Scientist: How does a binder grip a site that sets a charged helix beside a strand offering backbone hydrogen bonds and nonpolar side chains? The target is a putative pre-16S rRNA nuclease from Chloroflexota.

Its sequence is: MKLLGLDVGDRRIGVAVSDATGLIATPLEIVHRTSRVQDFRRIASLLREQQAGGLVVGHPLNDDGSASAQAQRIERYVATLAEALRAEGLDVPIIFWDERFSTQRAEEAVALSGRRSRQRRGHIDAVAAAVILQDYLDEQRPPAAPPEEDIS

The starting nanobody is: QVQLVESGGGLVQPGGSLRLSCAASGFTLPPFQMAWFRQAPGKEREGVSWLISSSGVTTYVDSVKDRFTISRHNANNTVYLQMNMLKPEDTAIYYCAATTGRPYTRSAQFIPYWGQGTQVTVSS

Structure prediction before any mutation:
Amino acid sequence: MKLLGLDVGDRRIGVAVSDATGLIATPLEIVHRTSRVQDFRRIASLLREQQAGGLVVGHPLNDDGSASAQAQRIERYVATLAEALRAEGLDVPIIFWDERFSTQRAEEAVALSGRRSRQRRGHIDAVAAAVILQDYLDEQRPPAAPPEEDIS
Amino acid sequence: QVQLVESGGGLVQPGGSLRLSCAASGFTLPPFQMAWFRQAPGKEREGVSWLISSSGVTTYVDSVKDRFTISRHNANNTVYLQMNMLKPEDTAIYYCAATTGRPYTRSAQFIPYWGQGTQVTVSS
């Protein structure tokens, strides 16, 4: 089942998508926030186009693990998003996932790619969404089994 | 042991009011989301109301908007459902539900913790 990852910022929403097996997350798109109605409509279209069965949303915690003011704003945003998605027939689960270090890891990944600074900024939000989604996918998998060779 | 315990159900006439309570215990961390669901005879369990503990955000199914209010008591992990202007179609078993960690879902199939339910009967 495919999932979308969201990195909800004040001006932009980074979007990532998983493969159908839920193994690999990749950057997909940047949604430039204009209005709640248009933002939610674009997210709904992406869920349909990708046939995704859920959302994984970055949840910025304070260093002590408590919900930041930004995290609480994202919670309010997601609750209204969930109502809008249900009104469009998209009743999918939404998972808040710890993103305390996802932006730094996205910046490191983009720097290694060699992209220019301006292109790097725009690409970083989608990469941050992919980092968040990938961390979630990795945590849902069982630990790798030992090789199937003759240890038992 | 995680437990959700509902109380406050009963028989009431149309137009009446009830207040349901759900006491949550045994959680290592406070529940992230608490919710009320209901199941009428012969029907699937449906969501009624949802609350996110940290922000206090509440939402409702359309059929109960402006009649039902979900709330919580800060000190004891108790969530309430105030039900006003009750109708015969509100007759159901009402369940308290909770998630831990950070999942938010409106769908029963993704909720791990449930109470035993309390019967609400609205008799005309």

Colleague: Every structure and binding change here is a computational prediction, not an observation. Numbering runs sequentially along each chain, without an antibody scheme.

At the helix, the binder's CDR2 places Ile52, Ser54 and Ser55 against target Glu75, and Val57 against target Arg76. At the strand, Arg102 and Tyr104 of CDR3 pair their backbones with target Phe96 and Ile94, respectively. Phe32 of CDR1 also rests on target Phe96.

Scientist: What does Arg106Gln+Phe110Tyr, in CDR3, do to the strength of the complex?

Colleague: It is predicted to strengthen it, and this candidate becomes the baseline. Binder Arg106 sits near target Arg86, positive beside positive, whereas neutral Gln106 hydrogen-bonds to that arginine and touches target Ala82. Either ring at 110 lies against target Pro93, and binder Ser55 gains contact with target Gln72. Relief of charge repulsion is a plausible reason, but neither change is tested alone.

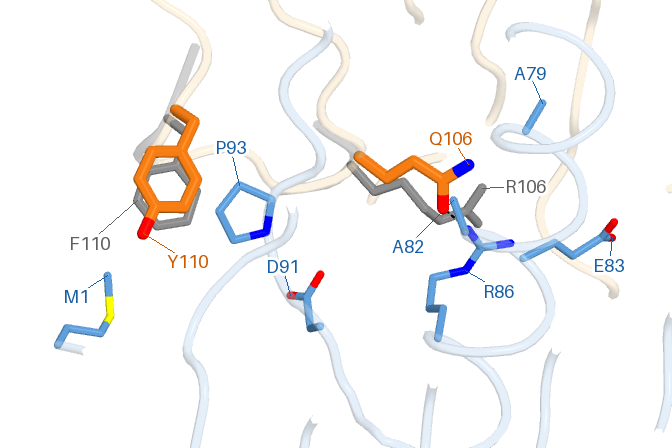
Arg106Gln+Phe110Tyr, with old side chains gray, new ones orange, and target residues including Ala82, Arg86 and Pro93 blue. Throughout, dashed lines are the polar contacts of just the one model drawn; only those that persist from model to model count as bonds in the text.

Scientist: Is Tyr104Phe a gain or a loss for binding, in your view?

Colleague: Seemingly a large loss, by the prediction. Binder Tyr104 pairs with the backbone of target Ile94 and leans on target Phe96. With phenylalanine, no reliable binding arrangement emerges. Only the hydroxyl is removed, so it appears important, though these contacts don't explain why.

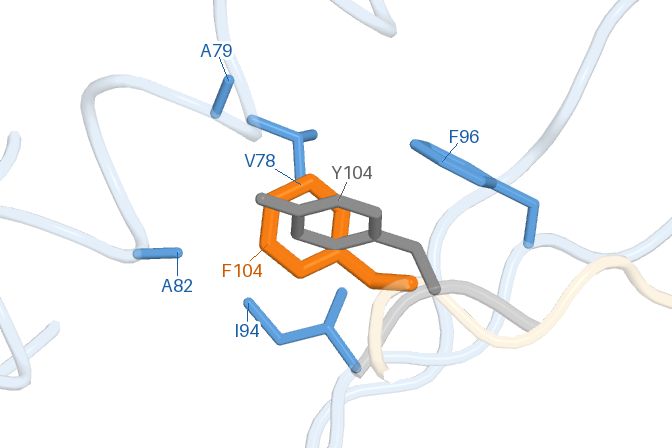
Tyr104Phe, with target Val78, Ala79, Ala82, Ile94 and Phe96.

Scientist: Is Tyr110Val a neutral change as far as binding goes?

Colleague: No, it's predicted to be detrimental. Valine still meets target Pro93, as tyrosine does. An aromatic face stacks well against a proline ring, and a small branched side chain probably covers it less fully.

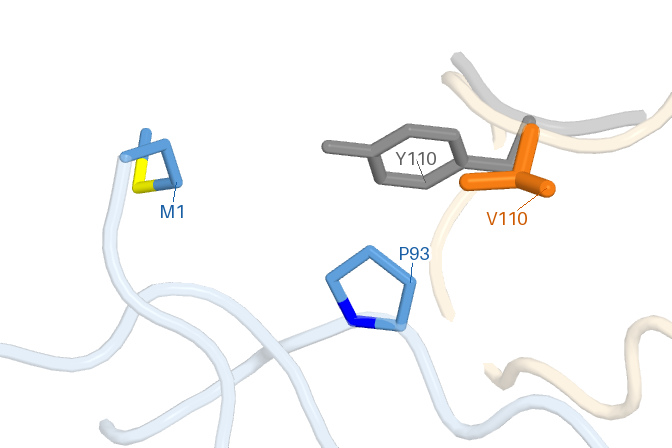
Tyr110Val, with target Met1 and Pro93.

Scientist: In CDR2, how does Ile52Tyr affect the strength of the complex?

Colleague: It weakens it greatly in the model. Isoleucine fits against target Glu75, while the tyrosine candidate cannot be placed with any certainty. The larger, rigid ring may simply lack room beside the helix.

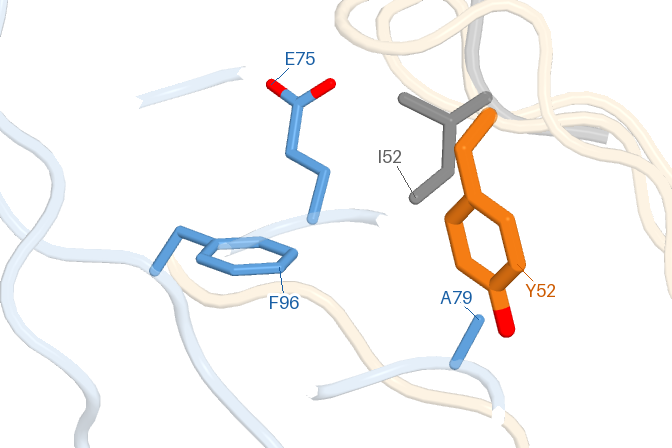
Ile52Tyr laid onto the earlier design's pose, with target Glu75, Ala79 and Phe96.

Scientist: Would you call Ile52Leu a gain or a loss?

Colleague: A predicted gain, and it joins the baseline. Leucine keeps the contact with target Glu75. Around it, binder Ser55 adds a backbone hydrogen bond with that glutamate, binder Tyr104 reaches target Ala82, and binder Asp62 no longer sits near the like charge of target Glu83. Leucine has the same volume but branches farther from the backbone, which may let this particular interface settle better.

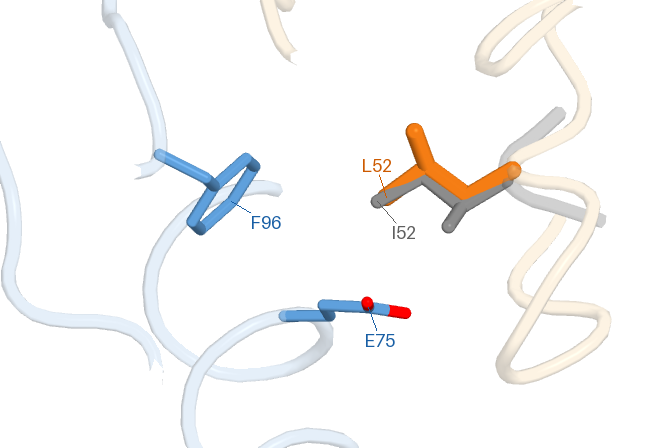
Ile52Leu, with target Glu75 and Phe96.

Scientist: Is Val57Thr neutral for binding?

Colleague: No, the computed effect is harmful. Both side chains lie against target Arg76, but threonine swaps a methyl for a hydroxyl. Arginine has a hydrocarbon stem beneath its charged tip, which may prefer a nonpolar neighbor.

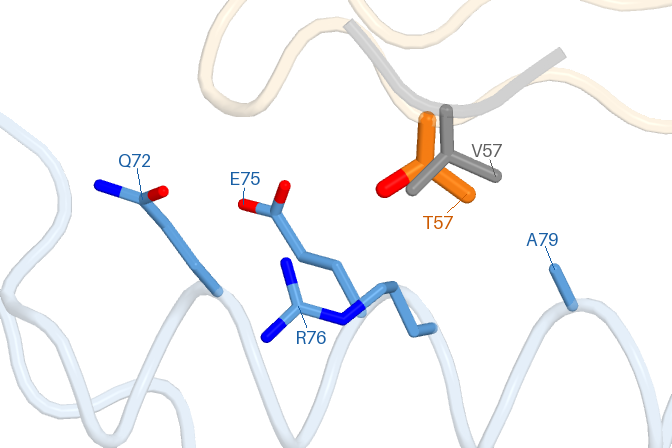
Val57Thr, with target Gln72, Glu75, Arg76 and Ala79.

Scientist: What does Tyr110Leu do to the complex?

Colleague: It is expected to weaken it. Leucine retains the contact with target Pro93, but binder Ser55 loses its packing and backbone hydrogen bond with target Glu75, and binder Tyr104 loses touch with target Ala79. Taken with valine, this suggests that being nonpolar is not enough at 110.

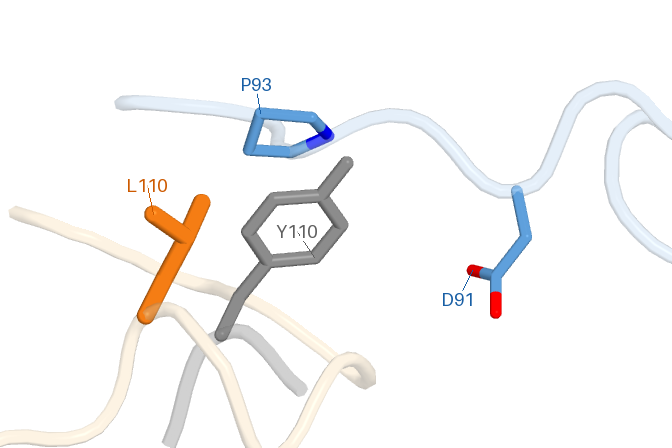
Tyr110Leu, with target Asp91 and Pro93.

Scientist: Does Phe32Tyr+Tyr104Pro come out as a gain or a loss?

Colleague: A heavy predicted loss. In the baseline both rings touch target Phe96, and Tyr104 also engages target Ala79, Ala82 and Ile94. The candidate has no dependable docked structure. Proline lacks both the aromatic ring and the backbone NH used in strand pairing, which could be costly, but its effect can't be separated from that of Phe32Tyr.

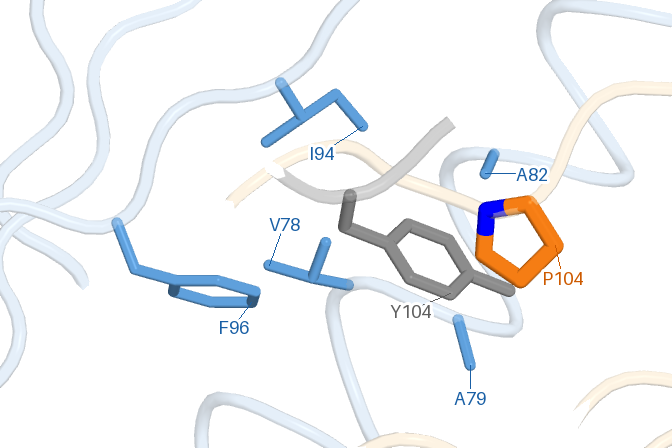
Tyr104Pro laid onto the earlier design's pose, with target Ala79, Ala82, Ile94 and Phe96.

Scientist: With Leu52 now in the binder, is Tyr104Phe neutral?

Colleague: No, it's again strongly detrimental in the prediction. Tyrosine bridges target Ala79 and Ala82 on the helix and Ile94 and Phe96 on the strand. Phenylalanine could in principle do likewise, yet it yields no trustworthy complex, which again points to the hydroxyl.

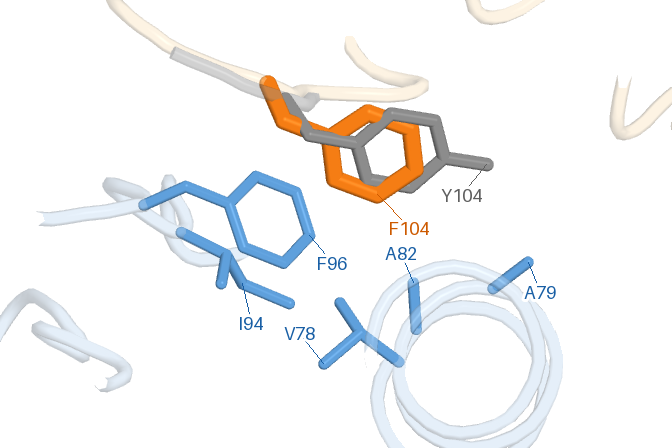
Tyr104Phe laid onto the earlier design's pose, with target Ala79, Ala82, Ile94 and Phe96.

Scientist: What happens to binding strength with Tyr104Ser?

Colleague: The modelled strength falls sharply. The binder finds no well-defined placement. Serine has a hydroxyl, but is presumably too short to span the target's helix and strand as tyrosine does. The position seems to need ring and hydroxyl together.

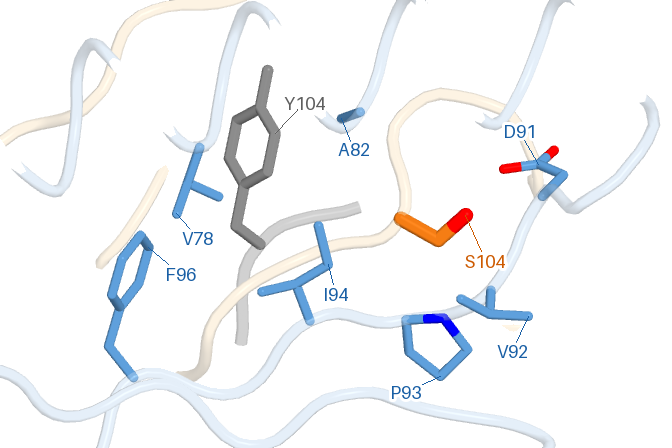
Tyr104Ser laid onto the earlier design's pose, with target residues including Ala82, Ile94 and Phe96.

Scientist: Is Ser55Gly, in CDR2, a gain or a loss?

Colleague: A loss, as computed. Serine touches target Gln72 and Glu75 and hydrogen-bonds to the glutamate, whereas glycine keeps only the backbone bond. Binder Leu52 picks up target Phe96 and binder Val57 picks up target Glu75, but these apparently don't make up for a hydroxyl donating to a carboxylate.

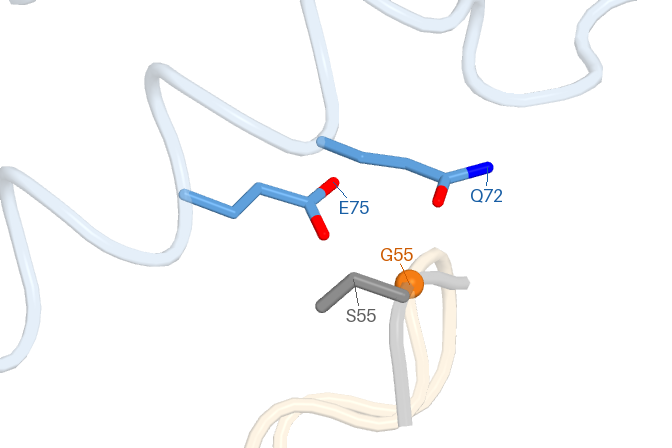
Ser55Gly, with target Gln72 and Glu75.

Scientist: Does Phe32Val, in CDR1, leave binding as it is?

Colleague: No, it's predicted to be very damaging. Phenylalanine rests on target Phe96, while valine makes no lasting contact with the target. The binder shifts, and its Tyr104 loses target Ala82. The ring's reach probably helps hold the whole nanobody in position.

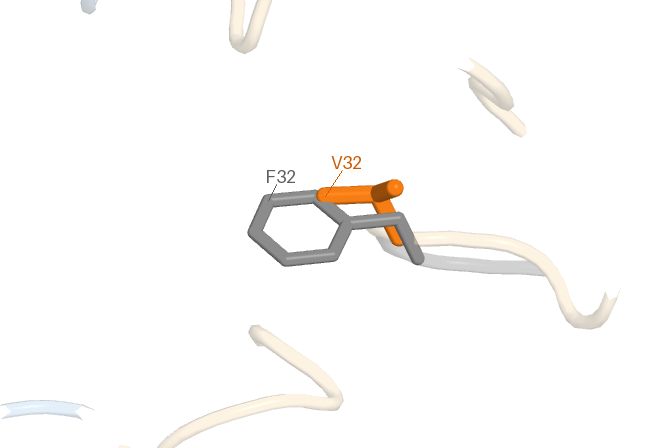
Phe32Val, with the old binder laid onto the new pose and no target residue close enough to draw.

Scientist: What does Pro103Leu, in CDR3, do to the strength of the complex?

Colleague: It strengthens it greatly in the model, and is carried into the baseline. Proline only grazes target Ile94 and Ile95, whereas leucine settles against target Pro93 and Ile95. Binder Gln106 gains a hydrogen bond to the backbone of target Ala79, and binder Tyr110 reaches target Val92, although binder Ser55 gives up its packing and backbone bond with target Glu75. Leucine likely covers nonpolar surface that proline leaves exposed, and may also free the loop to fit better.

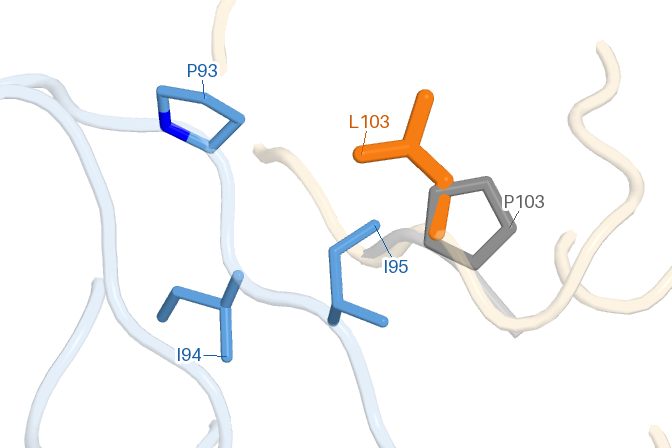
Pro103Leu, with target Pro93, Ile94 and Ile95.

Scientist: On this baseline, is Val57Thr a gain or a loss?

Colleague: A large predicted loss. Valine lies against target Arg76, and this time threonine holds no consistent contact at all. Since their shapes are so alike, polarity is the likely problem on both backgrounds.

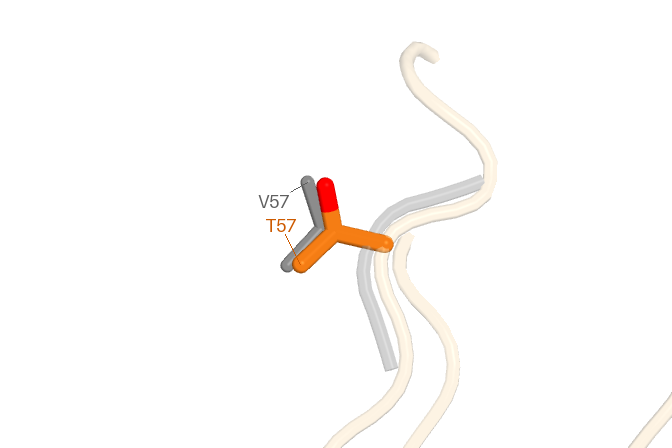
Val57Thr, with the old binder laid onto the new pose and no target residue close enough to draw.

Scientist: Is Pro31Ile+Leu52Ile neutral as far as binding goes?

Colleague: Yes, about neutral in the prediction, so the baseline stays. Neither residue at binder position 31 engages the target steadily, and either one at 52 touches target Glu75. Binder Thr59 gains target Ala79, while binder Ser54 loses its hydrogen bond to target Glu75 and binder Tyr104 loses target Ala82. Leucine's earlier advantage doesn't show in this combination.

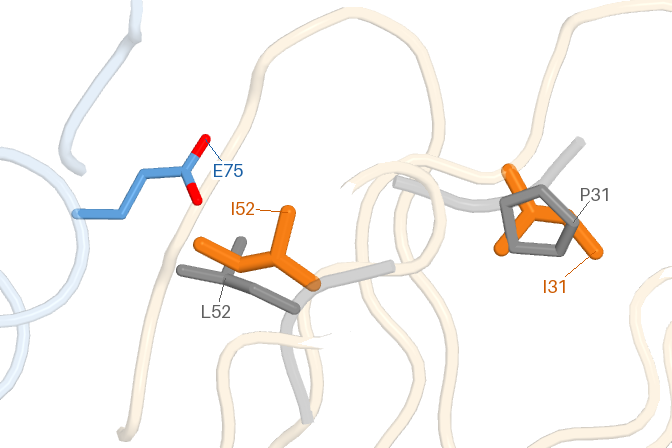
Pro31Ile+Leu52Ile, with target Glu75.

Scientist: What does Pro31Ile alone do to the complex?

Colleague: Nothing notable is predicted, and it isn't kept. Proline and isoleucine both lack a persistent target contact here. That makes it less likely that Pro31Ile hides a penalty from Leu52Ile, so the preference at 52 may depend on the rest of the binder.

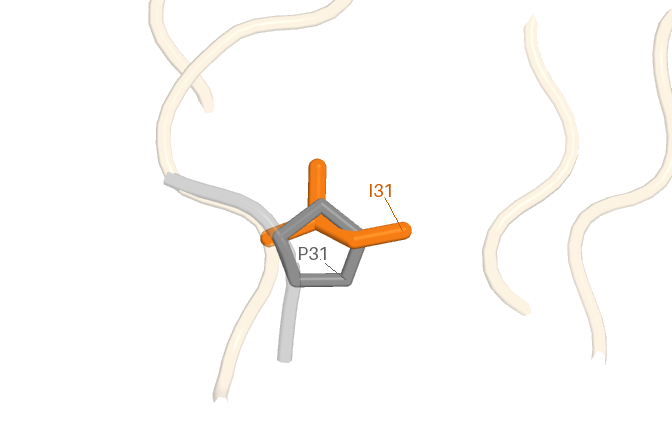
Pro31Ile, with no target residue close enough to draw.

Scientist: Which design is best overall?

Colleague: The one carrying Ile52Leu+Pro103Leu+Arg106Gln+Phe110Tyr. It is predicted to bind far better than the start, with a confidently modelled interface.

Its sequence is: QVQLVESGGGLVQPGGSLRLSCAASGFTLPPFQMAWFRQAPGKEREGVSWLLSSSGVTTYVDSVKDRFTISRHNANNTVYLQMNMLKPEDTAIYYCAATTGRLYTQSAQYIPYWGQGTQVTVSS

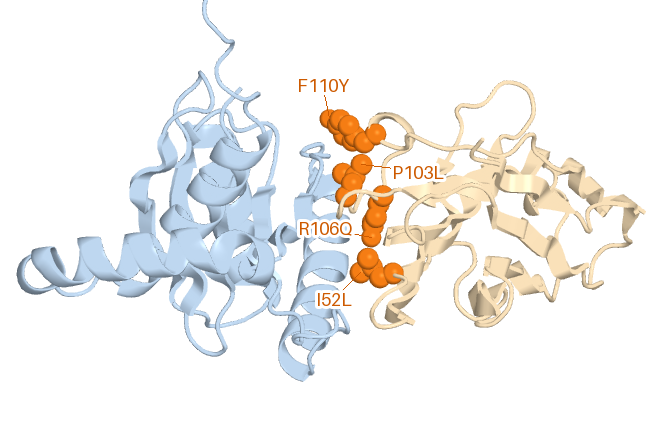
The whole final complex, with the target pale blue, the binder pale orange, and side chains that differ from the start as orange spheres.

Scientist: So what does this target want from a binder?

Colleague: Along the strand, the predictions favor backbone pairing surrounded by nonpolar cover. Binder Arg102 and Tyr104 pair with target Phe96 and Ile94, binder Leu103 covers target Pro93 and Ile95, and binder Phe32 brings a ring to target Phe96. Tyrosine is preferred at 104 over every replacement tried. It is also favored at 110, where it ends up on target Val92 and Pro93 and hydrogen-bonds to the backbone of target Asp91, a residue that binder Ser107 engages too.

Along the helix, they favor uncharged partners for charged residues: serines at 54 and 55 hydrogen-bonding to target Glu75, a medium aliphatic side chain at 52, and valine at 57 against target Arg76. Glutamine at 106 appears to suit target Arg86, though it is never changed alone.

They argue against tyrosine's bulk at 52, threonine's polarity at 57, removing the side chain at 55, trading the rings at 32 or 110 for aliphatic groups, and taking even the hydroxyl from Tyr104.